# A nanobody against a Bifidobacterium sugar nucleotide-binding protein

Our target was a sugar nucleotide-binding protein from Bifidobacterium longum.

Target sequence: YTDIDEFDFSDPKAYEAYDWSLYGTIINAEELSADKCEIGENHARAWTINAQGPALLSRAAKDHHVTLVHASTDKVYGADSEAKAIAPESVYGQTKAAGDIAVANAPEHYILRRSESADSRNIVDTLFQLLDSHAEYGVYAVGD

Starting nanobody: EVQLVESGGGLVQAGGSLRLSCVASGIGSNIDLMAWYRQPPGNERDWVATIIGKSTQYADSVKGRFTVSRDNAKNTLYLQMNSLEPEDTATYYCWDFVNVIWGQGTLVTVSS

The two are predicted to dock like this:
Amino acid sequence: YTDIDEFDFSDPKAYEAYDWSLYGTIINAEELSADKCEIGENHARAWTINAQGPALLSRAAKDHHVTLVHASTDKVYGADSEAKAIAPESVYGQTKAAGDIAVANAPEHYILRRSESADSRNIVDTLFQLLDSHAEYGVYAVGD
Amino acid sequence: EVQLVESGGGLVQAGGSLRLSCVASGIGSNIDLMAWYRQPPGNERDWVATIIGKSTQYADSVKGRFTVSRDNAKNTLYLQMNSLEPEDTATYYCWDFVNVIWGQGTLVTVSS
Repeated sequence: YTDIDEFDFSDPKAYEAYDWSLYGTIINAEELSADKCEIGENHARAWTINAQGPALLSRAAKDHHVTLVHASTDKVYGADSEAKAIAPESVYGQTKAAGDIAVANAPEHYILRRSESADSRNIVDTLFQLLDSHAEYGVYAVGD
Repeated sequence: EVQLVESGGGLVQAGGSLRLSCVASGIGSNIDLMAWYRQPPGNERDWVATIIGKSTQYADSVKGRFTVSRDNAKNTLYLQMNSLEPEDTATYYCWDFVNVIWGQGTLVTVSS
């Protein structure tokens, strides 16, 4: 697998130059943080990073037959997250929900929706369990 | 495959209005999660607005002046642009997050 922190997924030309054949799994943890998303000056960045970026990655993953792992959030749910309904109330939640919808279009994907109590170790542990067990593609909760 | 075709651009005086259309066609087309972007001359594409389900969001520079809507029967996304300013001059593109495709763009020129 590869970490795409060195990859500017907001730049379409970077996708064309990247040799996708070198990787079987891509992990996308890139995002504009919740605090920054709610600042009006950052709304454009939020839509680009949290939504358009994952959309571009999902197309690349589909085209190159790569598994896409996407770090997401339970903020895509409404106030009652137990209902498991997509009903985001914040810019962060809305942009992440759009990214999740786009990622779900990749044939091989894991969307890891973390709670506020979950940390990066929880995400990594969940990911390795899913990969080791050859879990069905889809959405998984991390934390709680 | 999905295609997006924008139309409705043109030359308009400052203070005027235009309505842009983005017609989506092809198998798998869907207008539930879409955005408008614009590219001013000599600049990068900038986000203008997104529609996701029943929710809409707008860039601060256009909020209150621009409105996104859709007509599901015509599979068409609209951008109503009012109180246009010279700074709104750009090529306007619709973007489909799900199919990962841009339209060809429609040029809007706002003269003072």

All the structures and binding effects here were computed, and it would take experiments to confirm them.

## CDR3 and CDR2 around the target's W47

We began with F97V in the binder's CDR3, where the phenylalanine lay against target W47, A51 and Q52. Predicted target engagement fell sharply, so the starting nanobody remained our working design. The variant could not be placed reliably on the target. Valine was probably too short to cover the surface that the aromatic ring had spanned.

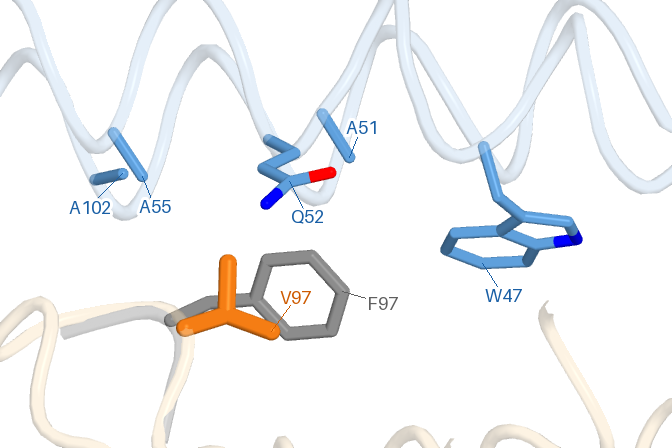
F97V, with the old side chain in gray, the new one in orange, and target residues including W47, A51 and Q52 in blue. In every panel, a dashed line is a polar contact in that particular model; the description keeps to bonds found in a majority of the models.

Next came T50I in CDR2, at a threonine that touched target W47. This variant behaved in the predictions as a severely compromised binder, and was dropped. No dependable bound arrangement emerged, perhaps because the longer side chain crowded the tryptophan.

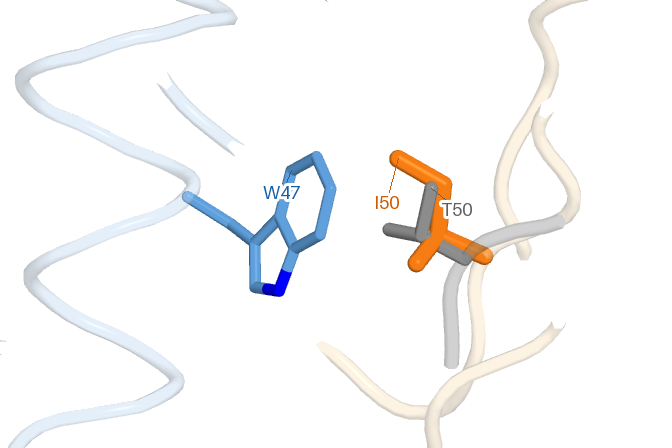
T50I beside target W47.

T50V gave that same neighbor of target W47 a methyl in place of its hydroxyl. Predicted binding was much weaker, and threonine stayed. Valine still touched the tryptophan, although binder W95 lost contact with target L56. Since valine and threonine have nearly the same shape, we can infer that the hydroxyl mattered, even though no hydrogen bond from it to the target appeared.

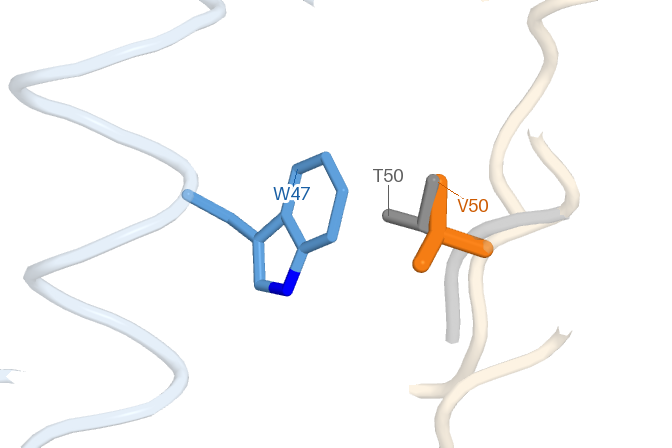
T50V beside target W47.

In CDR3, N99S shortened a residue that only grazed target R59. The prediction flagged little or no change in affinity, and we kept asparagine. Serine grazed R59 too, suggesting that neither side chain contributed much.

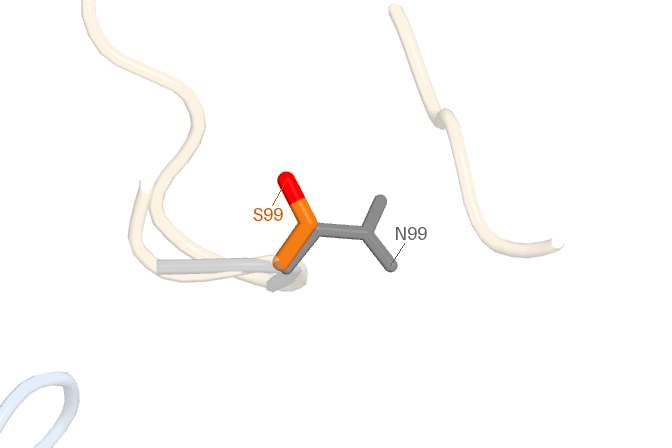
N99S, with no target residue near enough to be drawn.

The next variant combined T50S, Q57I, Y58F and V98F. Binder T50 touched target W47, while binder Q57 hydrogen-bonded to target W47 and Q94 and lay against V91. Binder Y58 brushed target H43, and binder V98 made a backbone hydrogen bond to target N105. Modelled engagement was greatly reduced, and the set was discarded.

Binder S50 still met the tryptophan, and F58 had no lasting contact. Binder F98 kept the backbone bond and added packing against target I101, while binder I57 touched target W47 and Q94 without bonding to either. Those missing hydrogen bonds may have been costly, but so may the smaller side chain at position 50.

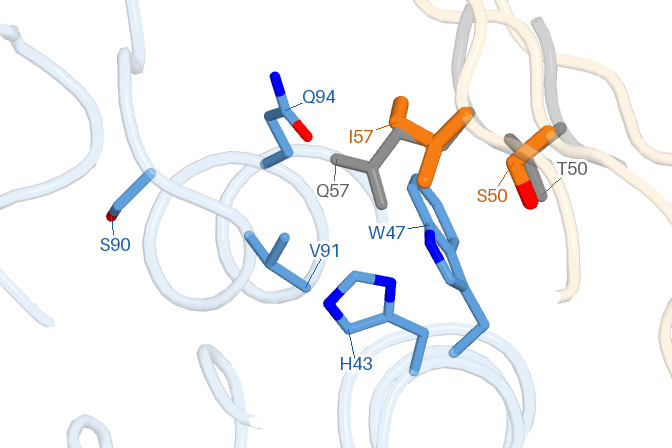
Q57I and T50S near target H43, W47, V91 and Q94.

What about T50N, which put an amide where threonine met target W47? It was predicted to be a far poorer binder, so T50 remained. The complex had no trustworthy arrangement. Polarity alone was apparently insufficient, and the position seemed to need threonine's compact branched shape together with its hydroxyl.

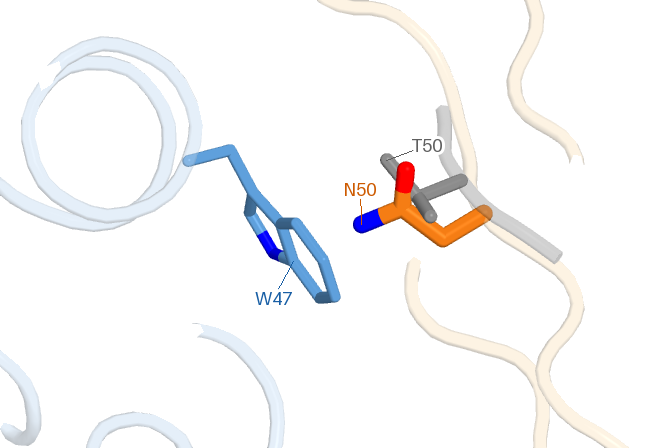
T50N beside target W47.

Then came T50V, Y58Q, W95N and V100K together. Binder T50 touched target W47, and binder Y58 skimmed target H43. In CDR3, W95 covered target Q52 and L56, and V100 sat against target A55, L56 and R59. Computed binding was far weaker, and none of the mutations was kept.

There was no reliable complex to inspect. T50V had already been damaging alone, so we could not tell whether losing the large ring or putting lysine near an arginine added to the harm.

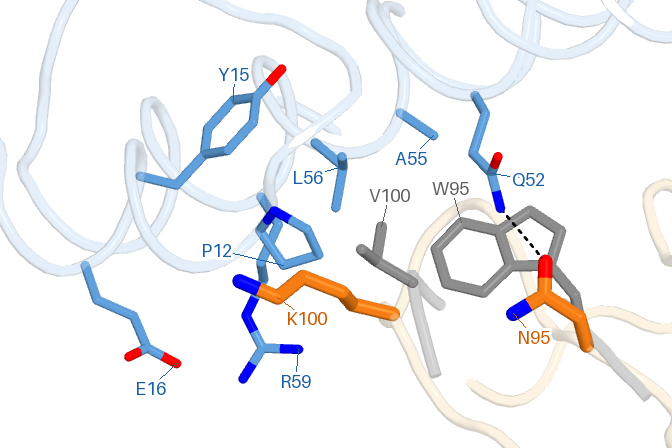
V100K and W95N with target residues including Q52, A55, L56 and R59.

## CDR2 and the target's H43, I86 and Q94

S55K lengthened a binder residue that just reached target Q94. It was flagged as roughly neutral for predicted affinity, and serine stayed. Lysine did pack against Q94, but the cost of restraining a flexible side chain may have offset that contact.

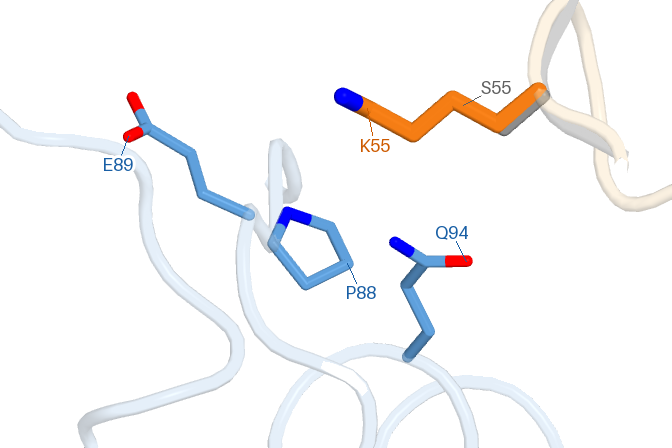
S55K near target P88, E89 and Q94.

Nearby, G53L replaced a binder glycine that had no persistent contact with the target. Predicted engagement improved, and this became the working design. The leucine only brushed I86 in a target loop. Meanwhile, binder Q57 lost its hydrogen bond to target W47, and binder W95 lost touch with target L56. These contacts did not explain the gain, though replacing glycine might have steadied CDR2.

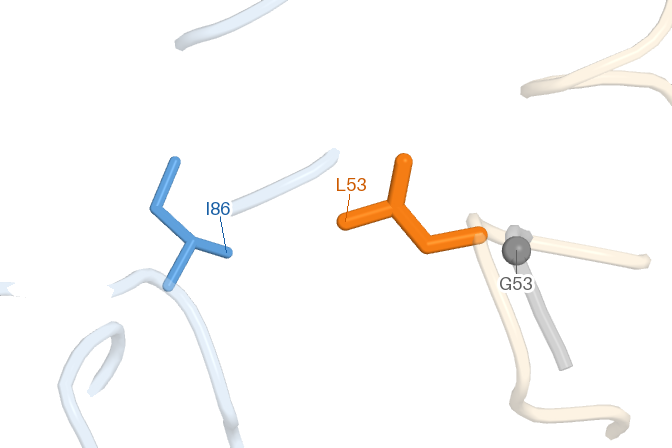
G53L beside target I86.

On that background came S29A, I31L, I52V and Q57D. Neither CDR1 residue, S29 or I31, had a lasting target contact. Binder I52 lay against target A97 and A98, while binder Q57 touched target W47 and hydrogen-bonded to Q94. The variant behaved as an improved binder in the predictions, and all four mutations joined the working design.

Binder D57 now hydrogen-bonded to target H43 and W47, and binder V52 touched target W47 and A98. The two CDR1 positions still made no steady contact. Elsewhere, binder L53 settled against target I86 and I101 and binder S55 against target Q94, although binder F97 lost its packing with target W47. Aspartate can accept hydrogen bonds from the ring NH groups of histidine and tryptophan, which offered a plausible explanation, but no mutation was tested alone.

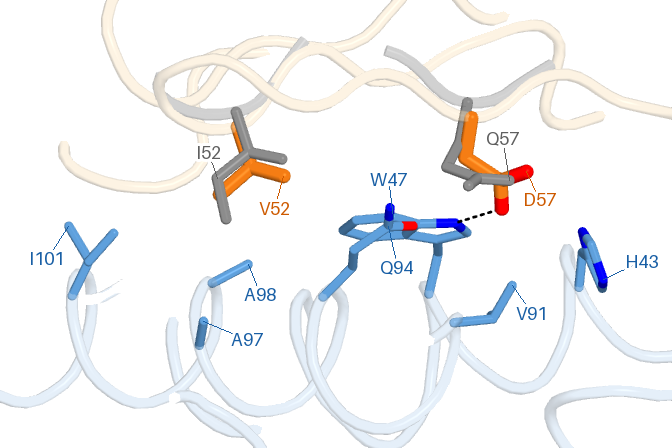
Q57D and I52V among target residues including H43, W47, Q94 and A98.

D57L then exchanged the aspartate bonded to target H43 and W47 for a nonpolar residue of similar shape. Binding was expected to be much weaker, and we retained aspartate. Leucine rested against target W47 and Q94 with no hydrogen bonds, and binder V52 and S55 lost their packing. The carboxylate had probably helped hold this whole stretch of CDR2 in place.

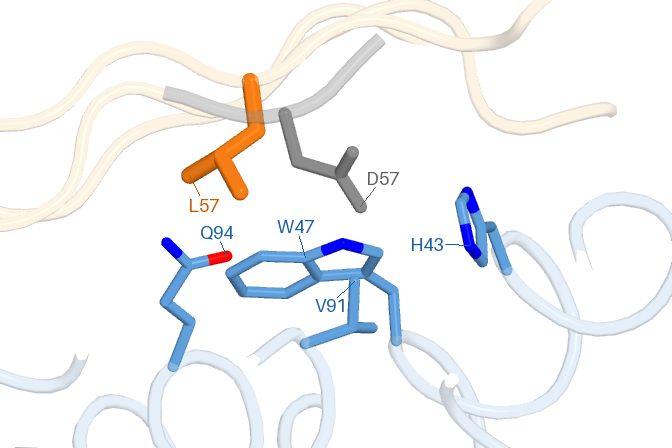
D57L near target H43, W47, V91 and Q94.

## CDR1 opposite the target's A98 and I101

L33A trimmed a binder leucine that rested on target A98 and I101. The prediction flagged an affinity gain, and the mutation entered the working design. Alanine scarcely reached I101, and binder D60 lost contact with target G40. However, binder V98 recovered its backbone hydrogen bond to target N105, which had lapsed along the way. Removing bulk may have let CDR3 sit more comfortably against that helix.

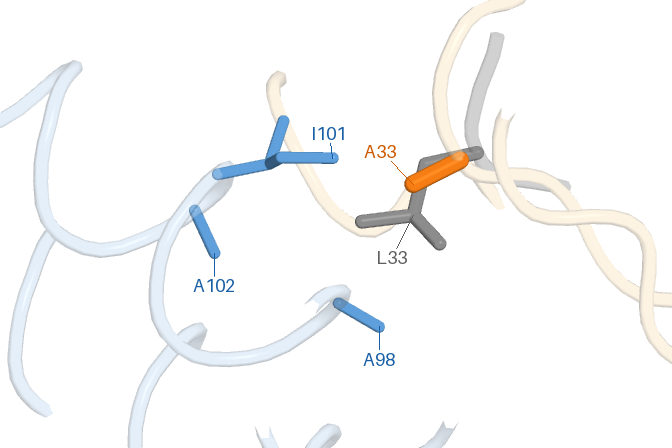
L33A opposite target A98, I101 and A102.

## The edges of CDR2 and the CDR3 face

Y58K put a positive charge at a binder position that lightly touched target H43. Computed engagement was comparable to that of the working design, which kept its tyrosine. Lysine made the same glancing contact, consistent with a tolerant position at the rim.

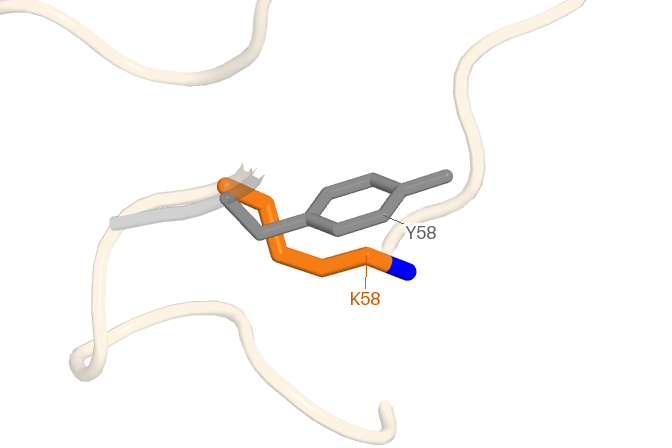
Y58K, with no target residue close enough to be shown.

Another variant combined L53A, W95F, F97E and N99M. Binder L53 touched target I86 and I101. In CDR3, W95 met target Q52, F97 again covered target W47, A51 and Q52, and N99 grazed target R59. The variant was modelled as a badly compromised binder and was set aside.

Binder A53 kept only target I86, while binder F95 still met target Q52. Binder E97 touched target W47 and hydrogen-bonded to Q52, and binder M99 made a backbone bond to target R59. In the framework, however, Y37 lost a hydrogen bond to target Q52, and the binder's own W47 came away from target A44 and W47. Burying a charge in place of F97 was a plausible cause, though the other mutations could have contributed.

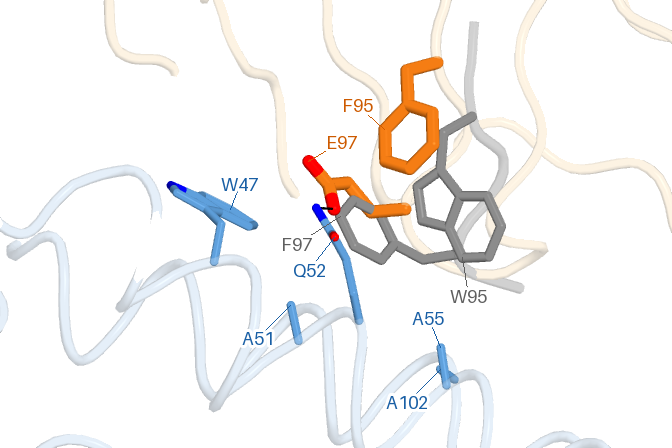
F97E and W95F near target W47, A51, Q52 and A55.

N99K changed the binder asparagine that skimmed target R59. Predicted binding was about the same, and the working design stood. Lysine brushed target N105 instead, again suggesting that little depended on this side chain.

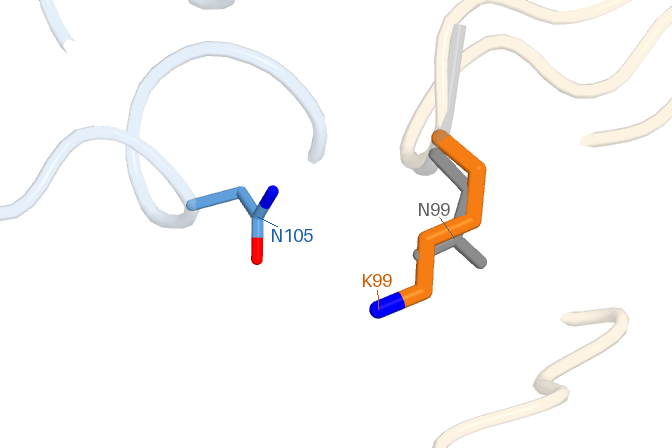
N99K near target N105.

## The whole interface

The best design carried S29A, I31L, L33A, I52V, G53L and Q57D. It was predicted to bind far better than the starting nanobody, with a confidently modelled interface.

Final sequence: EVQLVESGGGLVQAGGSLRLSCVASGIGANLDAMAWYRQPPGNERDWVATIVLKSTDYADSVKGRFTVSRDNAKNTLYLQMNSLEPEDTATYYCWDFVNVIWGQGTLVTVSS

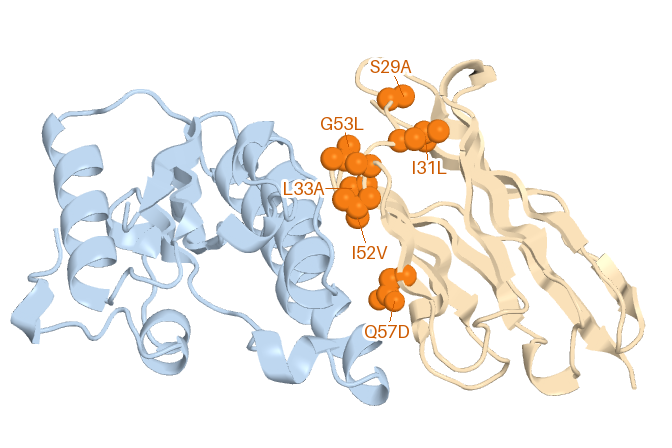
The final complex, with the target in pale blue, the binder in pale orange and the mutated side chains as orange spheres.

So what did this target want? The predictions favored surrounding its W47 with the binder's framework W47, a threonine at 50, an aromatic ring at 97 and an aspartate at 57 that also bonded to target H43. Hydrophobic binder residues V52, L53, W95 and V100 extended that surface, while binder Y37 and V98 hydrogen-bonded to target Q52 and N105, respectively, the latter through a backbone bond.

They also favored a small side chain at binder position 33 and leucine over glycine at 53, and were indifferent to the single substitutions tried at 55, 58 and 99. The changes they argued against were replacing binder T50, even with valine, shrinking F97 and making position 57 nonpolar.